# A Nanobody Against DNA Polymerase III Subunit Delta

A tyrosine, set beside a proline in a loop between helices, was the landmark of this binding site. The target was DNA polymerase III subunit delta from Candidatus Gottesmanbacteria, and the binder was a nanobody of 119 residues.

Target sequence: MIKTNITFIHGNDVAGSRKLLSDEKEKFPDHEIISLDGVNISISDLINAGDSISLFAPEKLIIVENFFKNKITKEKEELIKYLNSRMHKYLIIFWDNKEIDKKSLTRNFPNAKIICSSYPPLLFKFLDSIGCINSNLLISMFHDLIREKSTEVIFAMIVRQWRLLLIASDLGKPGLSKMAPWQIHKILKQARNFTFKKLFISYRQLLSIDIKIKNGQSPYSLEQLLDIFLLSL

Starting nanobody: QVQLVESGGGLVQAGGSLRLSCTASGRNSDFQMEAWFRQAPGKEREFLATVINKNGYTYYMDSVKGRFTISRDKGKNTVYLQMDSLKPEDTAVYYCTAQRELLSDDHYWGQGTQVTVSS

Backbone model:
């Protein structure tokens, strides 16, 4: 078993990576938690945070957010070298809101515990296929996804997809202006496979599922409710 | 209000077959979805199969797929569960359920019918 003082949490499933960060923090209930913005962090920022004296907690947990948001500067390279030469001096969790290339992470932090919370590529293929392929294939993709991600994550992404479809059907391209052009094209095309009325009814069904699960009032599991939902499209 | 009544349960030898019926009585018995569950003693209620009445699509859990068939007779307000290749582990109380609106909160449940499969 390799014990390390550096943990790196990343991935494009931000809600999942935030939960992982919260879970890691809970392992150190008696530590003073110090959060640093990692975008332009310096060695002196780290030393000042890690070496300061706390009257109320003998140990410190340093959290550095978004270290890889910008290009790695020479100053960040020196910080990485400093930490690698002193792996046990600081207890640090890095958290980034995007997926960082694994080769880059292992090169820079060879002894860090690395935890990724990202959406599998199959998830986006599944979401794009709704209304475009037959129900048997769609349900098969859904079951493949459950092996990789929790049903709750997939449900949340289905709800997000339905909101986009509703906007596309109701408002068209202007309602989607924050998305990349290729994403806008895909969602507009997908929305044409439904009437607005069908999208609205289906969205209300998704909300009903959410209420039932949160209140524990369904004789069906979330997986079963989603199977029924997908079959009914 | 609406009442669901199951029938067709009983004792059967392993490898045998039974057909369960669930008849809806009362006014306003237009259901969008009907389903079968079972519960063995000391175990949680288990979903088995459903039929979506508007489009006729059916769905089965892996434990019964290929052995059980759900079907509906709209004219008789009756849903059936044809159970073939029965095993001793299929022994349970079988319940039908119905919903007026798909994926809604309002579930109607029958009282159940006992199925016992002997080895």
């Amino acid at each position: 078993m390799i014990k390390t003082n550096i943990t790196f949490i990343h991935g494009n499933d931000v809600a999942g990576s935030r939960k992982l960060l919260s879970d890691e923090k809970e392992k150190f209930p008696d530590h003073e938690i110090i959060s640093l913005d990692g975008v332009n962090i310096s060695i002196s920022d780290l030393i000042n945070a890690g070496d300061s004296i706390s009257l109320f907690a003998p140990e410190k947990l340093i959290i550095v957010e978004n270290f890889f948001k910008n290009k790695i500067t020479k100053e960040k390279e020196e910080l990485i070298k400093y930490l690698n030469s002193r792996m046990h001096k600081y207890l640090i969790i890095f958290w980034d809101n995007k997926e960082i290339d694994k080769k880059s992470l292992t090169r820079n932090f060879p002894n860090a515990k690395i935890i990724c919370s990202s959406y599998p590529p199959l998830l986006f293929k599944f979401l794009d296929s709704i209304g475009c392929i037959n129900s048997n294939l769609l349900i098969s993709m859904f079951h493949d996804l459950i092996r990789e991600k929790s049903t709750e994550v997939i449900f949340a992404m289905i709800v997000r997809q339905w909101r986009l479809l509703l906007i596309a059907s109701d408002l068209g391209k202007p309602g989607l202006s924050k998305m990349a052009p290729w994403q806008i094209h895909k969602i507009l095309k997908q929305a044409r496979n439904f009437t607005f009325k069908k999208l609205f009814i289906s969205y209300r069904q998704l909300l009903s599922i959410d209420i039932k699960i949160k209140n524990g009032q369904s004789p069906y599991s979330l997986e079963q409710l989603l199977d029924i939902f997908l079959l009914s499209l | 209000q609406v009442q669901l009544v199951e029938s067709g349960g009983g004792l059967v030898q392993a490898g045998g077959s039974l057909r369960l019926s669930c008849t809806a009585s009362g006014r306003n018995s237009d259901f969008q979805m009907e389903a079968w569950f079972r519960q063995a003693p000391g175990k949680e209620r288990e979903f088995l199969a459903t039929v979506i009445n508007k489009n006729g699509y059916t769905y089965y859990m892996d434990s019964v797929k290929g052995r059980f068939t759900i079907s509906r007779d709209k004219g008789k307000n009756t849903v059936y569960l044809q159970m073939d290749s029965l095993k001793p582990e299929d022994t349970a109380v079988y319940y039908c359920t119905a919903q007026r609106e798909l994926l809604s909160d309002d579930h109607y449940w029958g009282q159940g019918t006992q199925v016992t499969v002997s080895s």

Every structure and effect came from computing and comparing predicted interfaces, and none was measured. Residues were numbered sequentially along each chain, not by an antibody scheme.

At the start, the nanobody's framework residues Phe37, Phe47 and Trp109 gathered around the target's Pro219 and Tyr220. CDR2 lay near the target's C-terminus, by Asp227, Leu231 and Ser232, while CDR3 reached the helical surface around Ile209 and Lys212. Each variant was made from the best design so far, called the reference.

## CDR2 and the C-terminal helix

The first variant carried Ile52Leu, at a CDR2 residue that rested against the target's Leu231 and Ser232. With the starting design as the baseline, the change raised predicted affinity, and this variant became the reference. Leu52 touched the same two residues, so the contacts alone did not explain the gain.

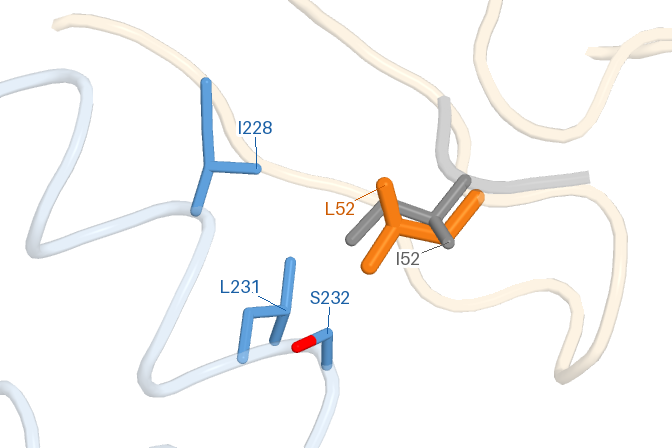
Ile52Leu, with the old side chain in gray, the new one in orange, and target residues Ile228, Leu231 and Ser232 in blue. Here and below, any dashes link polar atoms that lie close in one sampled model; a bond that most other predictions lack is treated as absent in the text.

The next variant combined Leu52Phe, Asn55Leu, Tyr57Ile and Asp105Tyr. Leu52 and Tyr57 had both leaned on the target's Leu231, while Asn55 only grazed Leu231 and Ser232, and Asp105 grazed Lys212. The predicted outcome was a large loss of binding. No reliable bound arrangement emerged, and the damage could not be assigned to any one change.

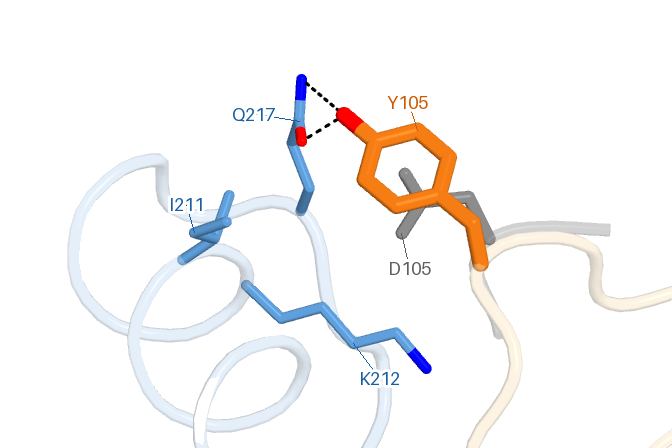
Asp105Tyr beside target residues Ile211, Lys212 and Gln217.

## Polar contacts and their surroundings

Leu102His changed a CDR3 leucine that lightly brushed the target's Gln205, Ile228 and Ser232. In this model, it appeared to leave the nanobody far worse at binding. The complex was too uncertain to yield contacts. Perhaps the more polar histidine was poorly suited to shaping CDR3 beside a partly hydrophobic surface.

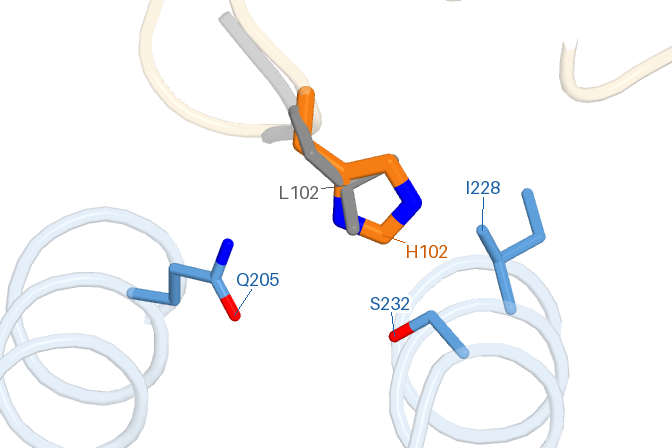
Leu102His near target residues Gln205, Ile228 and Ser232.

Tyr59Phe removed the hydroxyl from a CDR2 tyrosine that lay against the target's Asp227 and hydrogen-bonded to it. This form was predicted to grip the target far less tightly, and it could not be placed with confidence. Because the ring remained, the missing hydrogen bond was the likeliest cause.

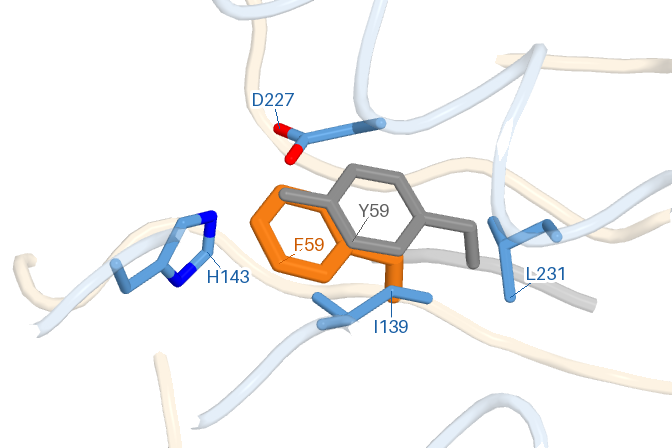
Tyr59Phe among target residues Ile139, His143, Asp227 and Leu231.

Ser104Asp altered a CDR3 residue whose backbone hydrogen-bonded to the target's Lys212. Against the reference, it sharply lowered computed affinity and left no dependable structure. An acid near a lysine might have looked attractive, but the existing bond used the main chain, and a charged side chain may have disturbed that geometry.

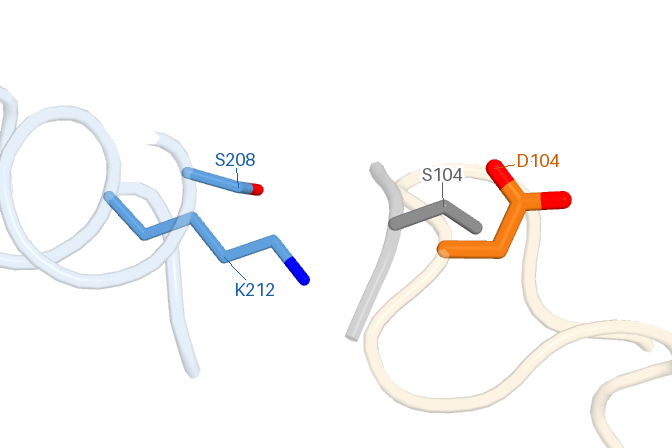
Ser104Asp beside target residues Ser208 and Lys212.

## Across the three binding loops

Ala35Phe, Leu52Val, Asn55His and Leu103Phe were made together. Ala35 had just reached the target's Tyr220, and Leu52 and Asn55 sat by its Leu231 and Ser232. The binder's Leu103 had nestled among target residues Gln205, Ile209, Ile228 and Phe229, with backbone hydrogen bonds to Ser208 and Lys212. The modelled outcome was a severe loss of binding. With no trustworthy complex, the result judged only the combination.

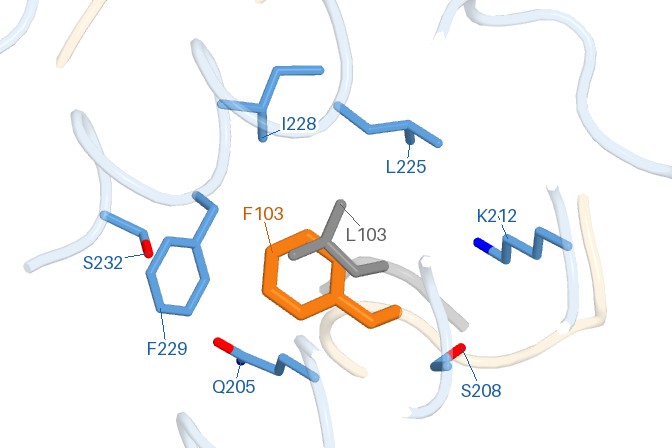
Leu103Phe, with the variant laid onto the earlier design's pose, near target residues Gln205, Leu225, Ile228 and Phe229.

Another variant joined Thr50Asn, Leu52Ile, Tyr57His and His107Phe. Thr50 had skimmed the target's Ile228, Leu52 and Tyr57 had met its Leu231, and His107 had rested on its Pro219. In the model, the set appeared to make the nanobody a much poorer binder, with no well-defined position on the target. Returning to Ile52 undid an earlier gain, but its share of this loss was unknown.

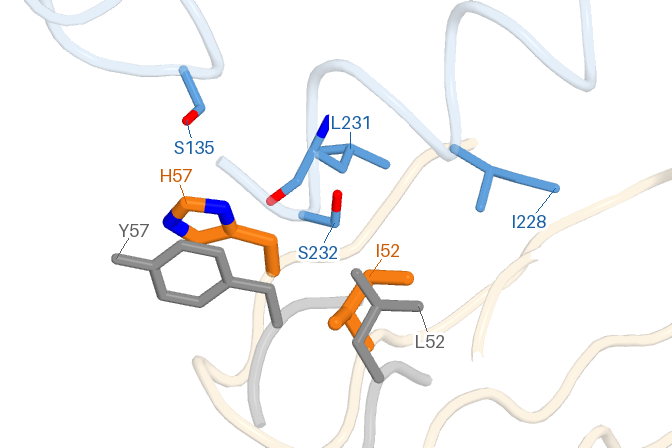
Leu52Ile and Tyr57His near target residues Ser135, Ile228, Leu231 and Ser232.

Gln99Val replaced a CDR3 glutamine in marginal contact with the target's Lys212 and Tyr220. The Val99 form was expected to hold the target far more weakly. No credible interface remained to explain why, although a short, branched side chain might have supported the base of CDR3 less well.

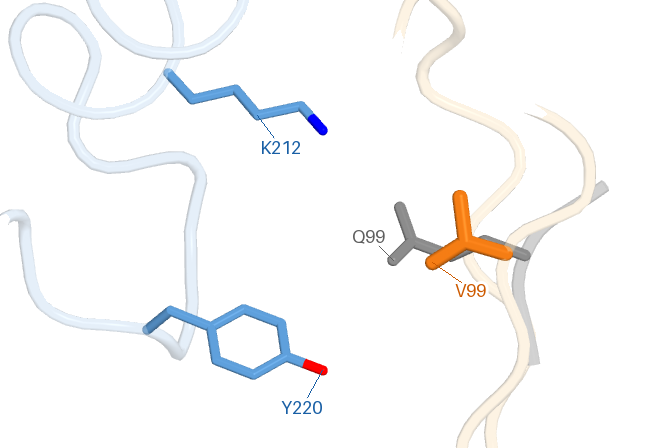
Gln99Val near target residues Lys212 and Tyr220.

## The helical face

Tyr59Lys put a positive charge in place of the tyrosine that bonded to the target's Asp227. Relative to the reference, it greatly lowered predicted affinity, and the binding position became uncertain. Together with Tyr59Phe, this suggested that the site needed both the ring and its hydroxyl, for which a flexible, oppositely charged chain was no substitute.

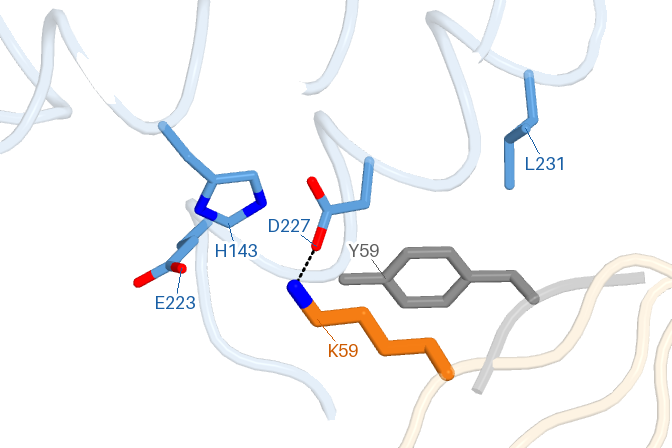
Tyr59Lys among target residues His143, Glu223, Asp227 and Leu231.

Leu103Phe was then made alone, at the leucine lodged among the target's Gln205, Ile209, Ile228 and Phe229. The computed outcome was a gain in binding, and the variant became the reference. Phe103 kept those neighbours and also reached the target's Leu225, although its backbone no longer bonded to Ser208 and Lys212. The larger ring probably filled the hydrophobic hollow more completely. The earlier combination containing this change had therefore concealed a useful substitution.

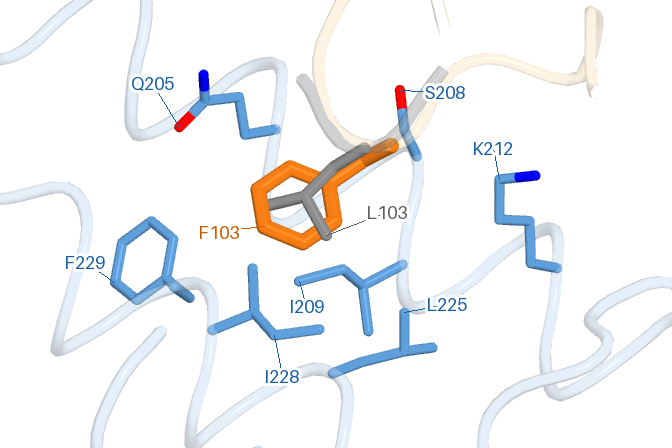
Leu103Phe among target residues Gln205, Ile209, Leu225, Ile228 and Phe229.

## The Tyr220 loop and the Leu231 rim

Asn55Gly, Tyr57Lys, Asp105Ser and His107Trp came as a group. In the reference, Asn55 and Tyr57 sat by the target's Leu231, and Asp105 now formed a salt bridge with its Lys212. His107 hydrogen-bonded to that lysine and lay against the target's Pro219 and Tyr220. In this model, the group appeared to leave the nanobody better at binding, and all four changes entered the reference.

Trp107 spread across the target's Lys212, Ser218, Pro219 and Tyr220, while Lys57 stayed against Leu231 and hydrogen-bonded to its backbone. Gly55 made no lasting contact. Ser105 scarcely reached the target's Lys212 and Ser104 lost its bond there, but the binder's Asp106 took over the salt bridge. Its Thr50 also settled against the target's Ile228. Broader coverage of the loop by tryptophan was a plausible contributor, though no change was isolated.

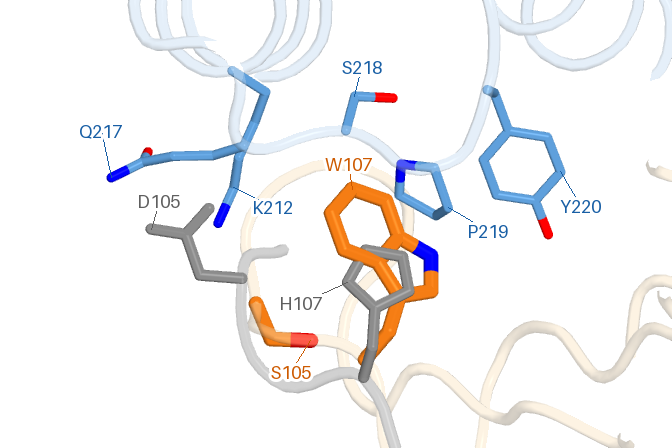
His107Trp and Asp105Ser beside target residues Lys212, Gln217, Ser218, Pro219 and Tyr220.

Ala35Met enlarged a CDR1 residue that only just met the target's Tyr220. This form was predicted to grip the target much less tightly. Met35 pressed on Tyr220 and Ile228, and the binder's Thr50 and Tyr59 gained contacts too. However, its Met33 and Phe47 lost the target's Tyr220, and Phe37 lost Pro219. The extra bulk seemed to have wedged the target loop away from its partners, a reading also consistent with the variant containing Ala35Phe.

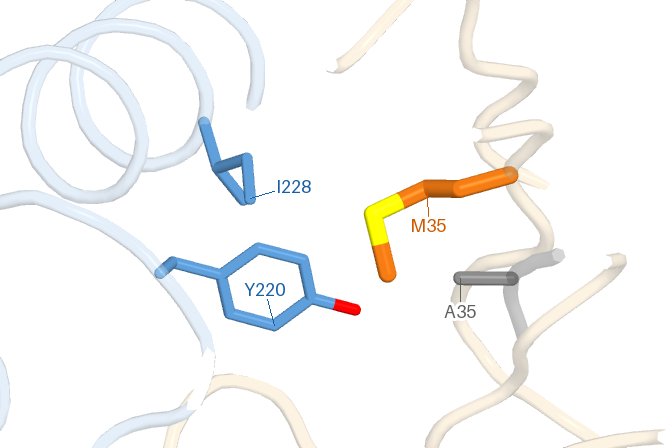
Ala35Met beside target residues Tyr220 and Ile228.

Met33Gln, Leu52Ile, Lys54Ser and Gly55Asn were combined next. Met33 had touched the target's Tyr220 and Ile228, Leu52 had touched its Leu231 and Ser232, and the other two had no consistent partner. Predicted affinity stayed near baseline, and the reference was retained. Gln33 exchanged packing for a hydrogen bond to Tyr220, Ile52 kept the same neighbours, and Asn55 bonded to the Leu231 backbone. The binder's Lys57 moved its bond to the target's Ser135, Tyr59 gained the target's Ile139 and His143, and Thr50 lost Ile228. The gains and losses may have cancelled.

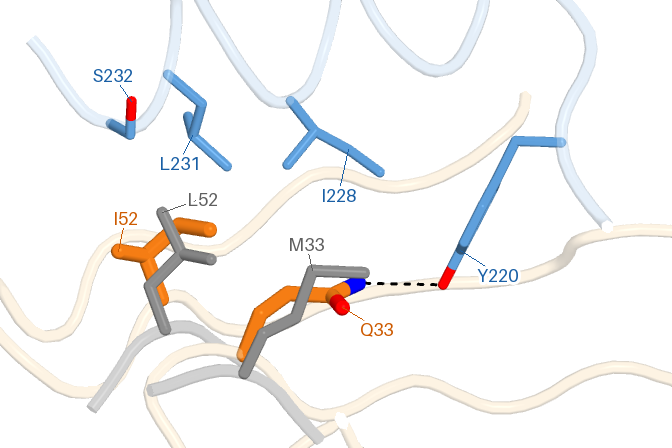
Leu52Ile and Met33Gln near target residues Tyr220, Ile228, Leu231 and Ser232.

Lys57Pro replaced the lysine that lay along the target's Leu231 and bonded to its backbone. The predicted outcome was no real change in binding, so the reference stood. Pro57 kept the packing without the bond, and the binder's Tyr59 gained contact with the target's Ile139. That hydrogen bond therefore seemed dispensable.

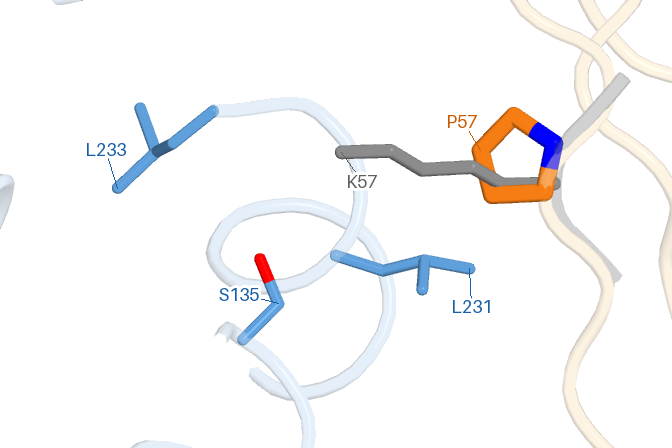
Lys57Pro near target residues Ser135, Leu231 and Leu233.

## The whole interface

The best design carried Ile52Leu, Asn55Gly, Tyr57Lys, Leu103Phe, Asp105Ser and His107Trp. It was predicted to bind far better than the start, through a confidently modelled interface.

Final nanobody: QVQLVESGGGLVQAGGSLRLSCTASGRNSDFQMEAWFRQAPGKEREFLATVLNKGGKTYYMDSVKGRFTISRDKGKNTVYLQMDSLKPEDTAVYYCTAQRELFSSDWYWGQGTQVTVSS

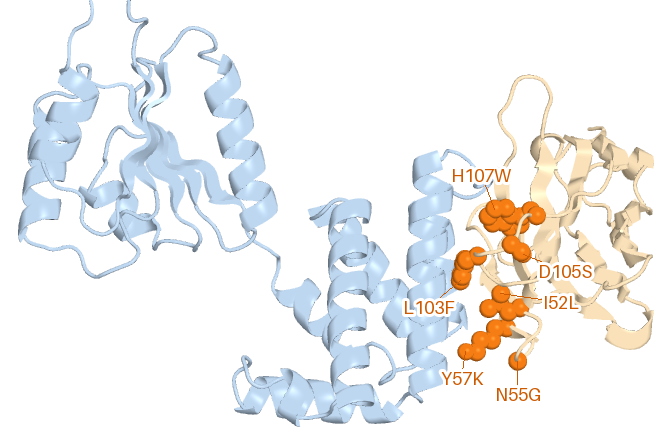
The final complex, with the target in pale blue, the binder in pale orange, and side chains that differ from the start as orange spheres.

The predictions favored a binder that enclosed the target's Pro219 and Tyr220 with aromatic side chains at positions 37, 47, 107 and 109. On the helical face, they favored phenylalanine at binder position 103 for the hydrophobic hollow, leucine at 52 against the target's Leu231, and tyrosine at 59 to bond with its Asp227. An acid at binder position 105 or 106 paired with the target's Lys212 in the later references, while position 57 accepted either lysine or proline.

They disfavored added bulk at binder position 35, phenylalanine or lysine at 59, and the CDR3 changes Gln99Val, Leu102His and Ser104Asp. Several of those positions hardly met the target, so sparse contact was no assurance that a residue could be changed freely.